# A helical minibinder on thiamine-phosphate synthase

The binder covered a patch of thiamine-phosphate synthase from Magnetococcales where several helices met neighbouring loops. Exposed leucines gave this surface a greasy character, broken up by aspartates, arginines and asparagines. All structures and binding effects described here were computed, and however plausible, none was measured.

Target sequence: MGTTAVNATVPPVLLITDPSLGPLLPERVAAALAGGVRHLLVRHKDANANTLLTLAQTLQPITQQHGAVLLIHDRLDIALALQAAGIHLPENGLPTRVARRLLPHGIIGRSCHSVAHAQQALQEGADYVTLSPVFATRSHPQAKPLGLEQFRLWREQINGPVLALGGVTPANAPLLRQAGADGVALMRGLLEEERPETAAYALICKISHGLAEHG

Starting binder, 69 residues: NNSELVERFEEILDIFEEIIEEDDDDDDEAKKKKKEIKKIAKKIRKMIKGEDPEELYELFAEIYERLKQ

The binder touched the target with its first and third helices. Helix 1 lay across target L80, R101 and L102, while helix 3 ran from target A49 and N50, past D77, to the loop holding N92 and L94. A script chose the edits, all in the binder. Each mutant was compared with the parent sequence, meaning the best design up to that point.

## Helix 1 and the surface around target D77

I15T+E54D+Y64F lowered predicted affinity. Binder Y64 had hydrogen-bonded to target D77 and to the backbone of L76 and D77. Phenylalanine, lacking the hydroxyl, only packed against D77 and L94. Binder T15 kept its contacts with target R101 and L102, while D54 touched target N50 without the earlier backbone hydrogen bond. The lost polar bonds may have mattered, but no edit was isolated.

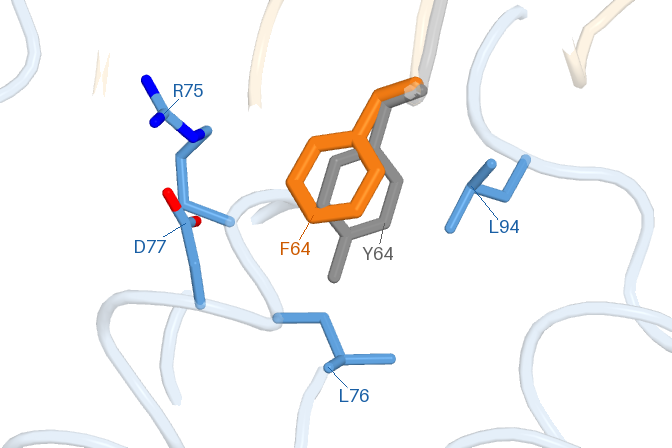
Y64F beside target R75, L76, D77 and L94, with the old side chain gray, the new one orange and target residues blue. Only one of the repeated predictions is pictured each time, with dashes for its possible hydrogen bonds; a bond that most other predictions lack is treated as absent in the text.

E11P+F16V ranked far worse. Binder position 11 lost its contact with target L102, and position 16 gave up target L94 for a glancing touch on L102. Proline has no backbone NH to donate within a helix, so distortion of helix 1 was a plausible cause.

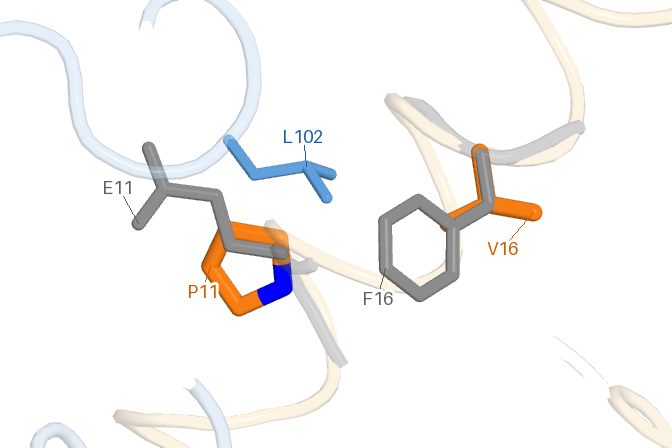
E11P and F16V near target L102.

With D24P+Y64F, predicted binding was reduced. Binder position 24 sat in a loop and made no steady target contact in either form. F64 again lacked the hydrogen bonds around target D77, and binder R8 lost its bond to the target L102 backbone. A new salt bridge from binder E22 to target R101 apparently did not compensate.

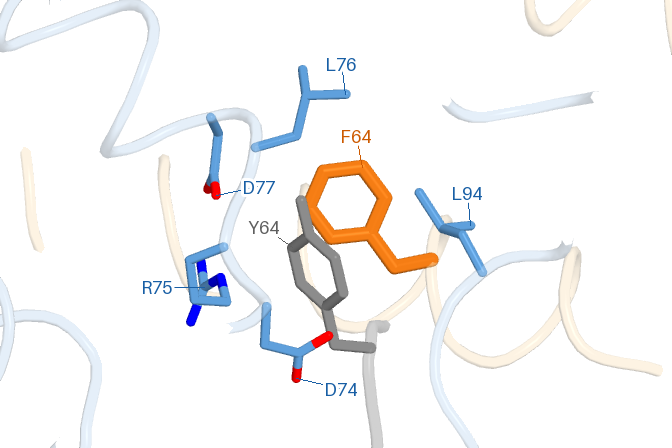
Y64F among target D74, R75, L76, D77 and L94.

I15K+E58F+Y64L was predicted to be damaging, and the binder shifted on the target. Binder K15 left target R101 and L102 for L80, perhaps repelled by the arginine. E58 had hydrogen-bonded to target A49 and N50, whereas F58 made no steady contact. Binder L64 packed on target D77 and L94 but could not supply the tyrosine's hydrogen bonds.

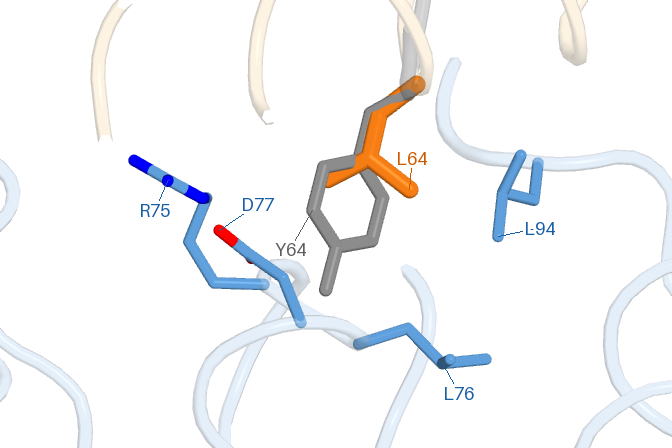
Y64L near target R75, L76, D77 and L94, with the old binder overlaid on the new pose.

## The edges of the interface

Predicted affinity fell sharply with R8I+K68S. In helix 1, I8 still packed on target L80 but lost the arginine's hydrogen bond to the L102 backbone. At the end of helix 3, K68 had formed a salt bridge with target D74 and packed on N92, whereas serine only grazed N92 and G93. Both edits removed a long, positive side chain able to reach polar partners, and either could have been responsible.

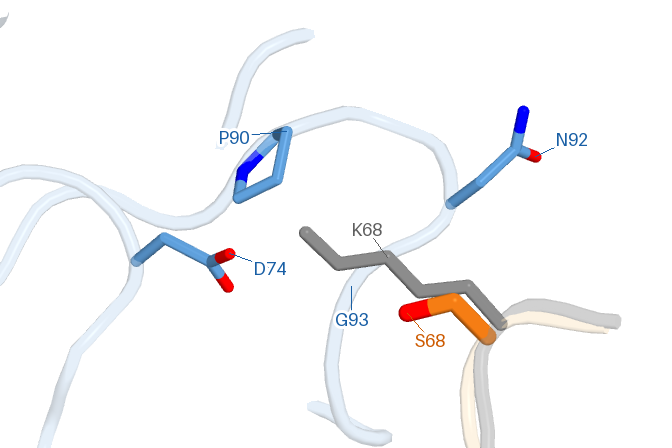
K68S beside target D74, P90, N92 and G93.

R8F+E18Q ranked far worse, and the complex could not be modelled with confidence. Phenylalanine could not donate binder R8's hydrogen bond, and glutamine lacked the charge behind E18's salt bridge to target R101. Without a reliable pose, these explanations remained inferences from the parent's contacts.

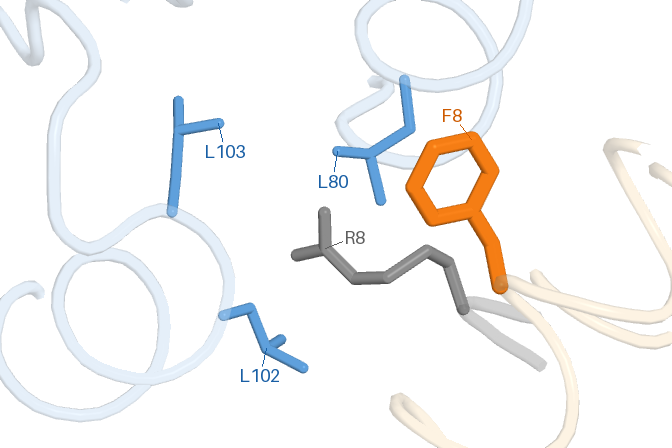
R8F near target L80, L102 and L103.

For I12S+I15Q+K68Y, predicted affinity was much lower, with no dependable placement of the binder. Binder I12 had packed on target D77, L80 and L102, and I15 on R101 and L102. Making both polar may have left too little greasy surface facing the leucines, while Y68 removed the charge that had paired with target D74.

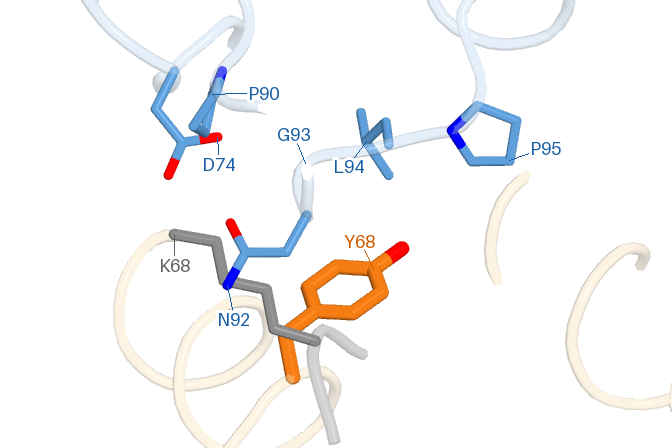
K68Y placed on the parent's pose, near target D74, N92, G93 and L94.

E58G+Y64W greatly reduced predicted binding and left the pose uncertain. Glycine removed the binder side chain that had bonded to target A49 and N50, and it also tends to loosen helices. Tryptophan may have been too bulky for the space between target R75 and L94.

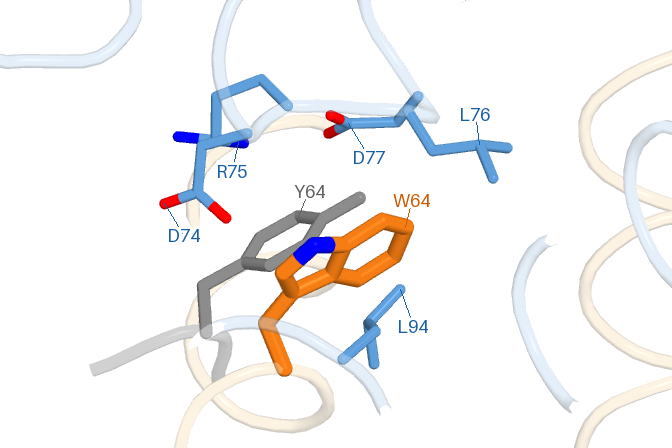
Y64W among target D74, R75, L76, D77 and L94.

L5Y+E18L was predicted to be very damaging, again without a trustworthy pose. Binder L5 had rested on target L80 and A81, where a larger ring might not have fitted. Leucine at binder position 18 could not preserve the salt bridge to target R101.

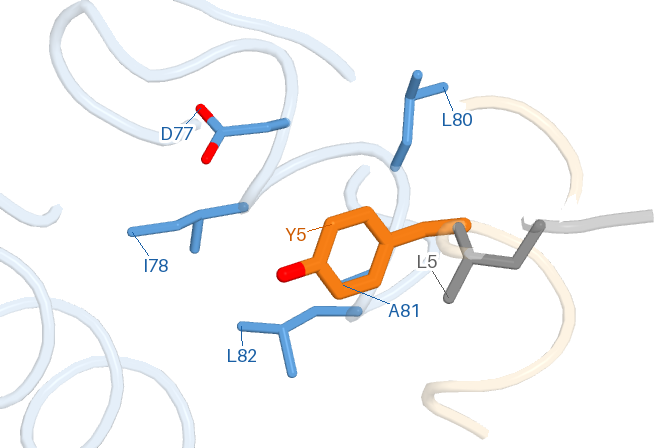
L5Y placed on the parent's pose, beside target D77, I78, L80 and A81.

## Around target L94 and L102

N1S+F16V+Y64F raised predicted affinity and became the parent sequence. Binder position 1 remained out of steady contact, and V16 only brushed target L102, where F16 had packed on L94. F64 lost the tyrosine's hydrogen bonds but packed on target L76 as well as D77 and L94. Binder F9 also gained target L80, and I19 gained R101.

Both F16V and Y64F had appeared in mutants that ranked worse, so their effects seemed to depend on the accompanying edits. Trimming position 16 may have let the ring at 64 settle differently, although no mutant tested that pair alone.

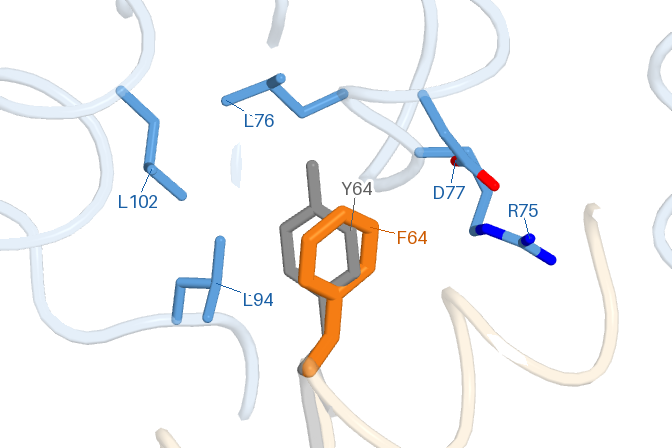
Y64F near target L76, D77, L94 and L102, with the old binder overlaid on the new pose.

I15T+D23E+A41V left predicted binding essentially unchanged, so the parent stayed. Threonine, branched like isoleucine, kept binder position 15 against target R101 and L102. Positions 23, in a loop, and 41, in helix 2, made no steady target contact before or after.

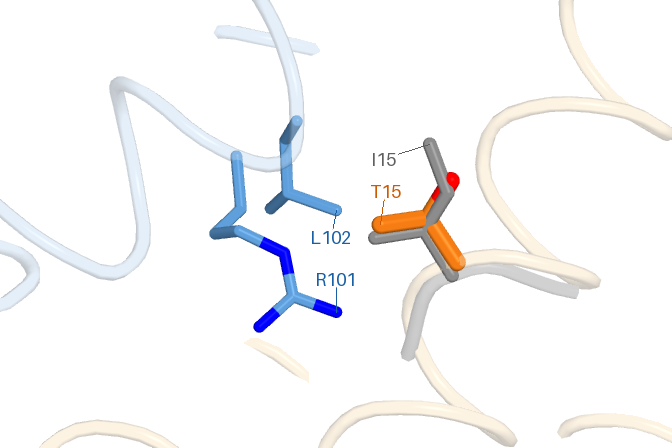
I15T beside target R101 and L102.

With L67I+K68Y, predicted affinity dropped steeply and no convincing pose emerged. In this parent, binder L67 packed on target L94, while K68 lay against N92 and G93 and hydrogen-bonded to the N92 backbone. A rigid ring may have suited that loop less than a flexible lysine, and isoleucine's different branching could have disturbed the packing on L94.

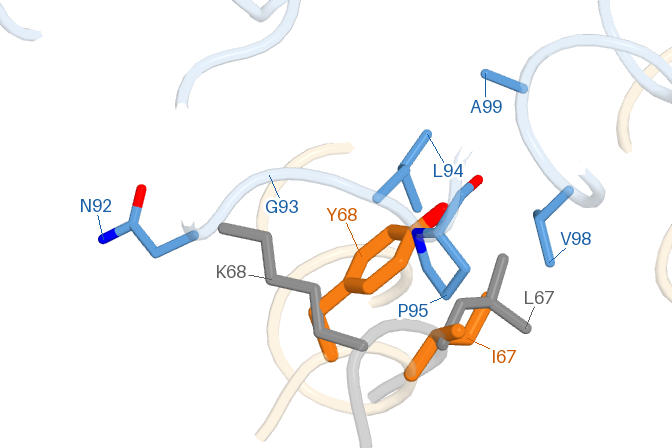
L67I and K68Y placed on the parent's pose, near target N92, G93, L94 and P95.

R8Q+I12W ranked worse. Binder position 8 traded a hydrogen bond with target Q83 for packing on L80. W12 kept the isoleucine's contacts with target L80 and L102, reached L76 and D77, and bonded to the L102 backbone. The broader contact did not explain the decline, which could have reflected the lost arginine or the strain of fitting a large ring.

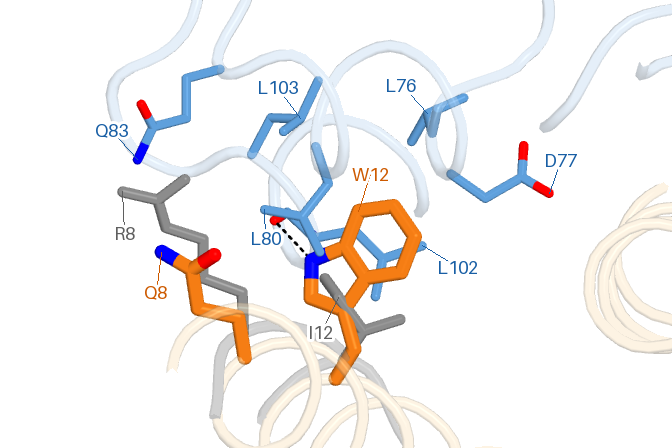
R8Q and I12W among target L76, D77, L80, Q83 and L102.

## Helix 1 and the positions behind the interface

Predicted binding was improved by K33R+I63L, and both edits were carried into the parent sequence. Neither binder position, in helices 2 and 3 respectively, made steady target contact before or after, and binder Y57 lost its contact with target A81. The contacts therefore offered no explanation. Leucine favors helices more than isoleucine does, so a steadier binder fold was one possibility.

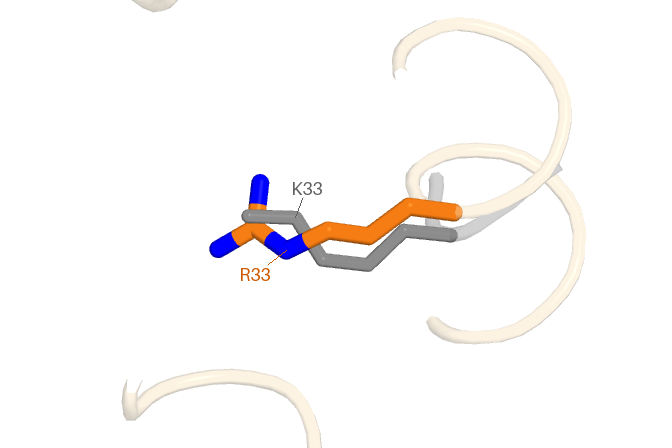
K33R, with no target residue close enough to be drawn.

I12A+A61G was predicted to be tolerated, ranking about level with the parent, which was kept. Binder A12 only skimmed target L80 and L102, and position 61 grazed target R75 in both forms. Binder R8 gained hydrogen bonds to target Q83 and the backbone of L80 and A81, which may have offset the lost packing.

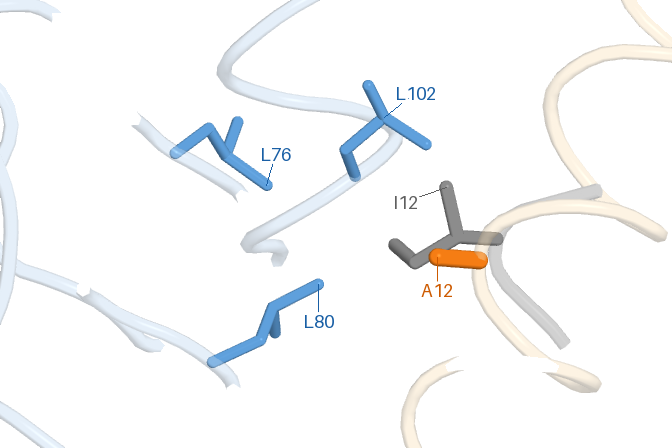
I12A near target L76, L80 and L102.

I15T+I20A+M47K made little difference to predicted affinity and was not carried forward. Binder T15 again packed on target R101 and L102, and V16 gained firmer contact with L102. Positions 20, in helix 1, and 47, in helix 2, stayed out of steady contact with the target.

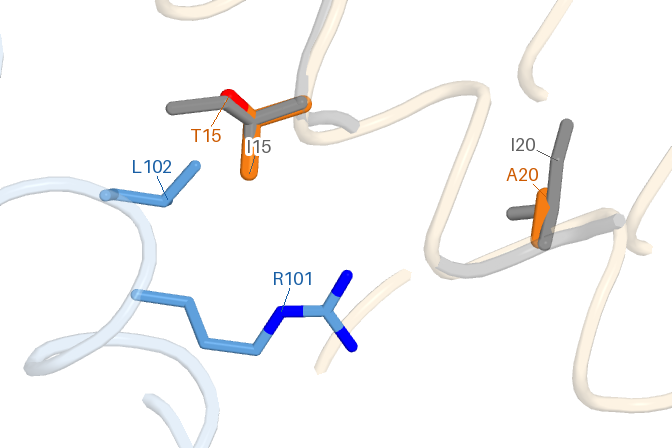
I15T and I20A, with target R101 and L102.

## What the target wants from a binder

The best design carried N1S+F16V+K33R+I63L+Y64F. It ranked far better than the start, and its interface was predicted with confidence.

Final sequence: SNSELVERFEEILDIVEEIIEEDDDDDDEAKKRKKEIKKIAKKIRKMIKGEDPEELYELFAELFERLKQ

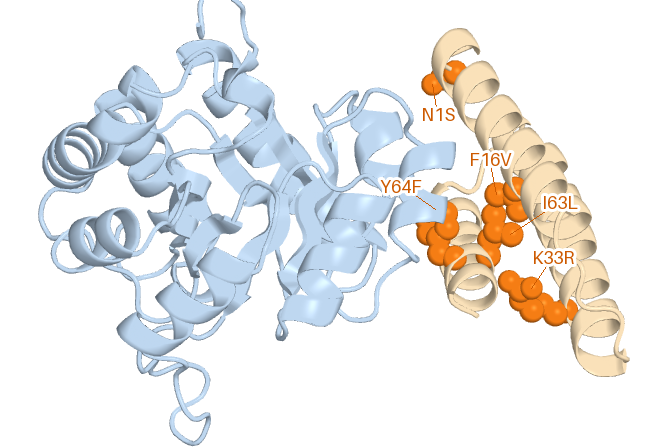
The final complex, with the target pale blue, the binder pale orange and side chains that differ from the start as orange spheres.

The predictions favored a largely nonpolar centre with charged edges. On binder helix 1, L5, F9, I12 and I15 covered target A81, L80 and L102, while E18 and E22 formed salt bridges with target R101. Modest side chains sufficed in places: threonine was tolerated at 15, and alanine at 12 alongside A61G.

On helix 3, the aromatic Y57, F60 and F64 surrounded target D77, with F64 and L67 covering target L94 and K68 reaching the N92 backbone. Phenylalanine at 64 was favored only in combination with N1S+F16V.

The predictions argued for keeping binder R8, E18, E58 and K68, since every mutant that replaced one ranked worse, though none was changed alone. With the same caveat, they discouraged proline within helix 1, bulky rings at 5, 12 or 68, tryptophan or leucine at 64, lysine at 15, and polar side chains at both 12 and 15 together.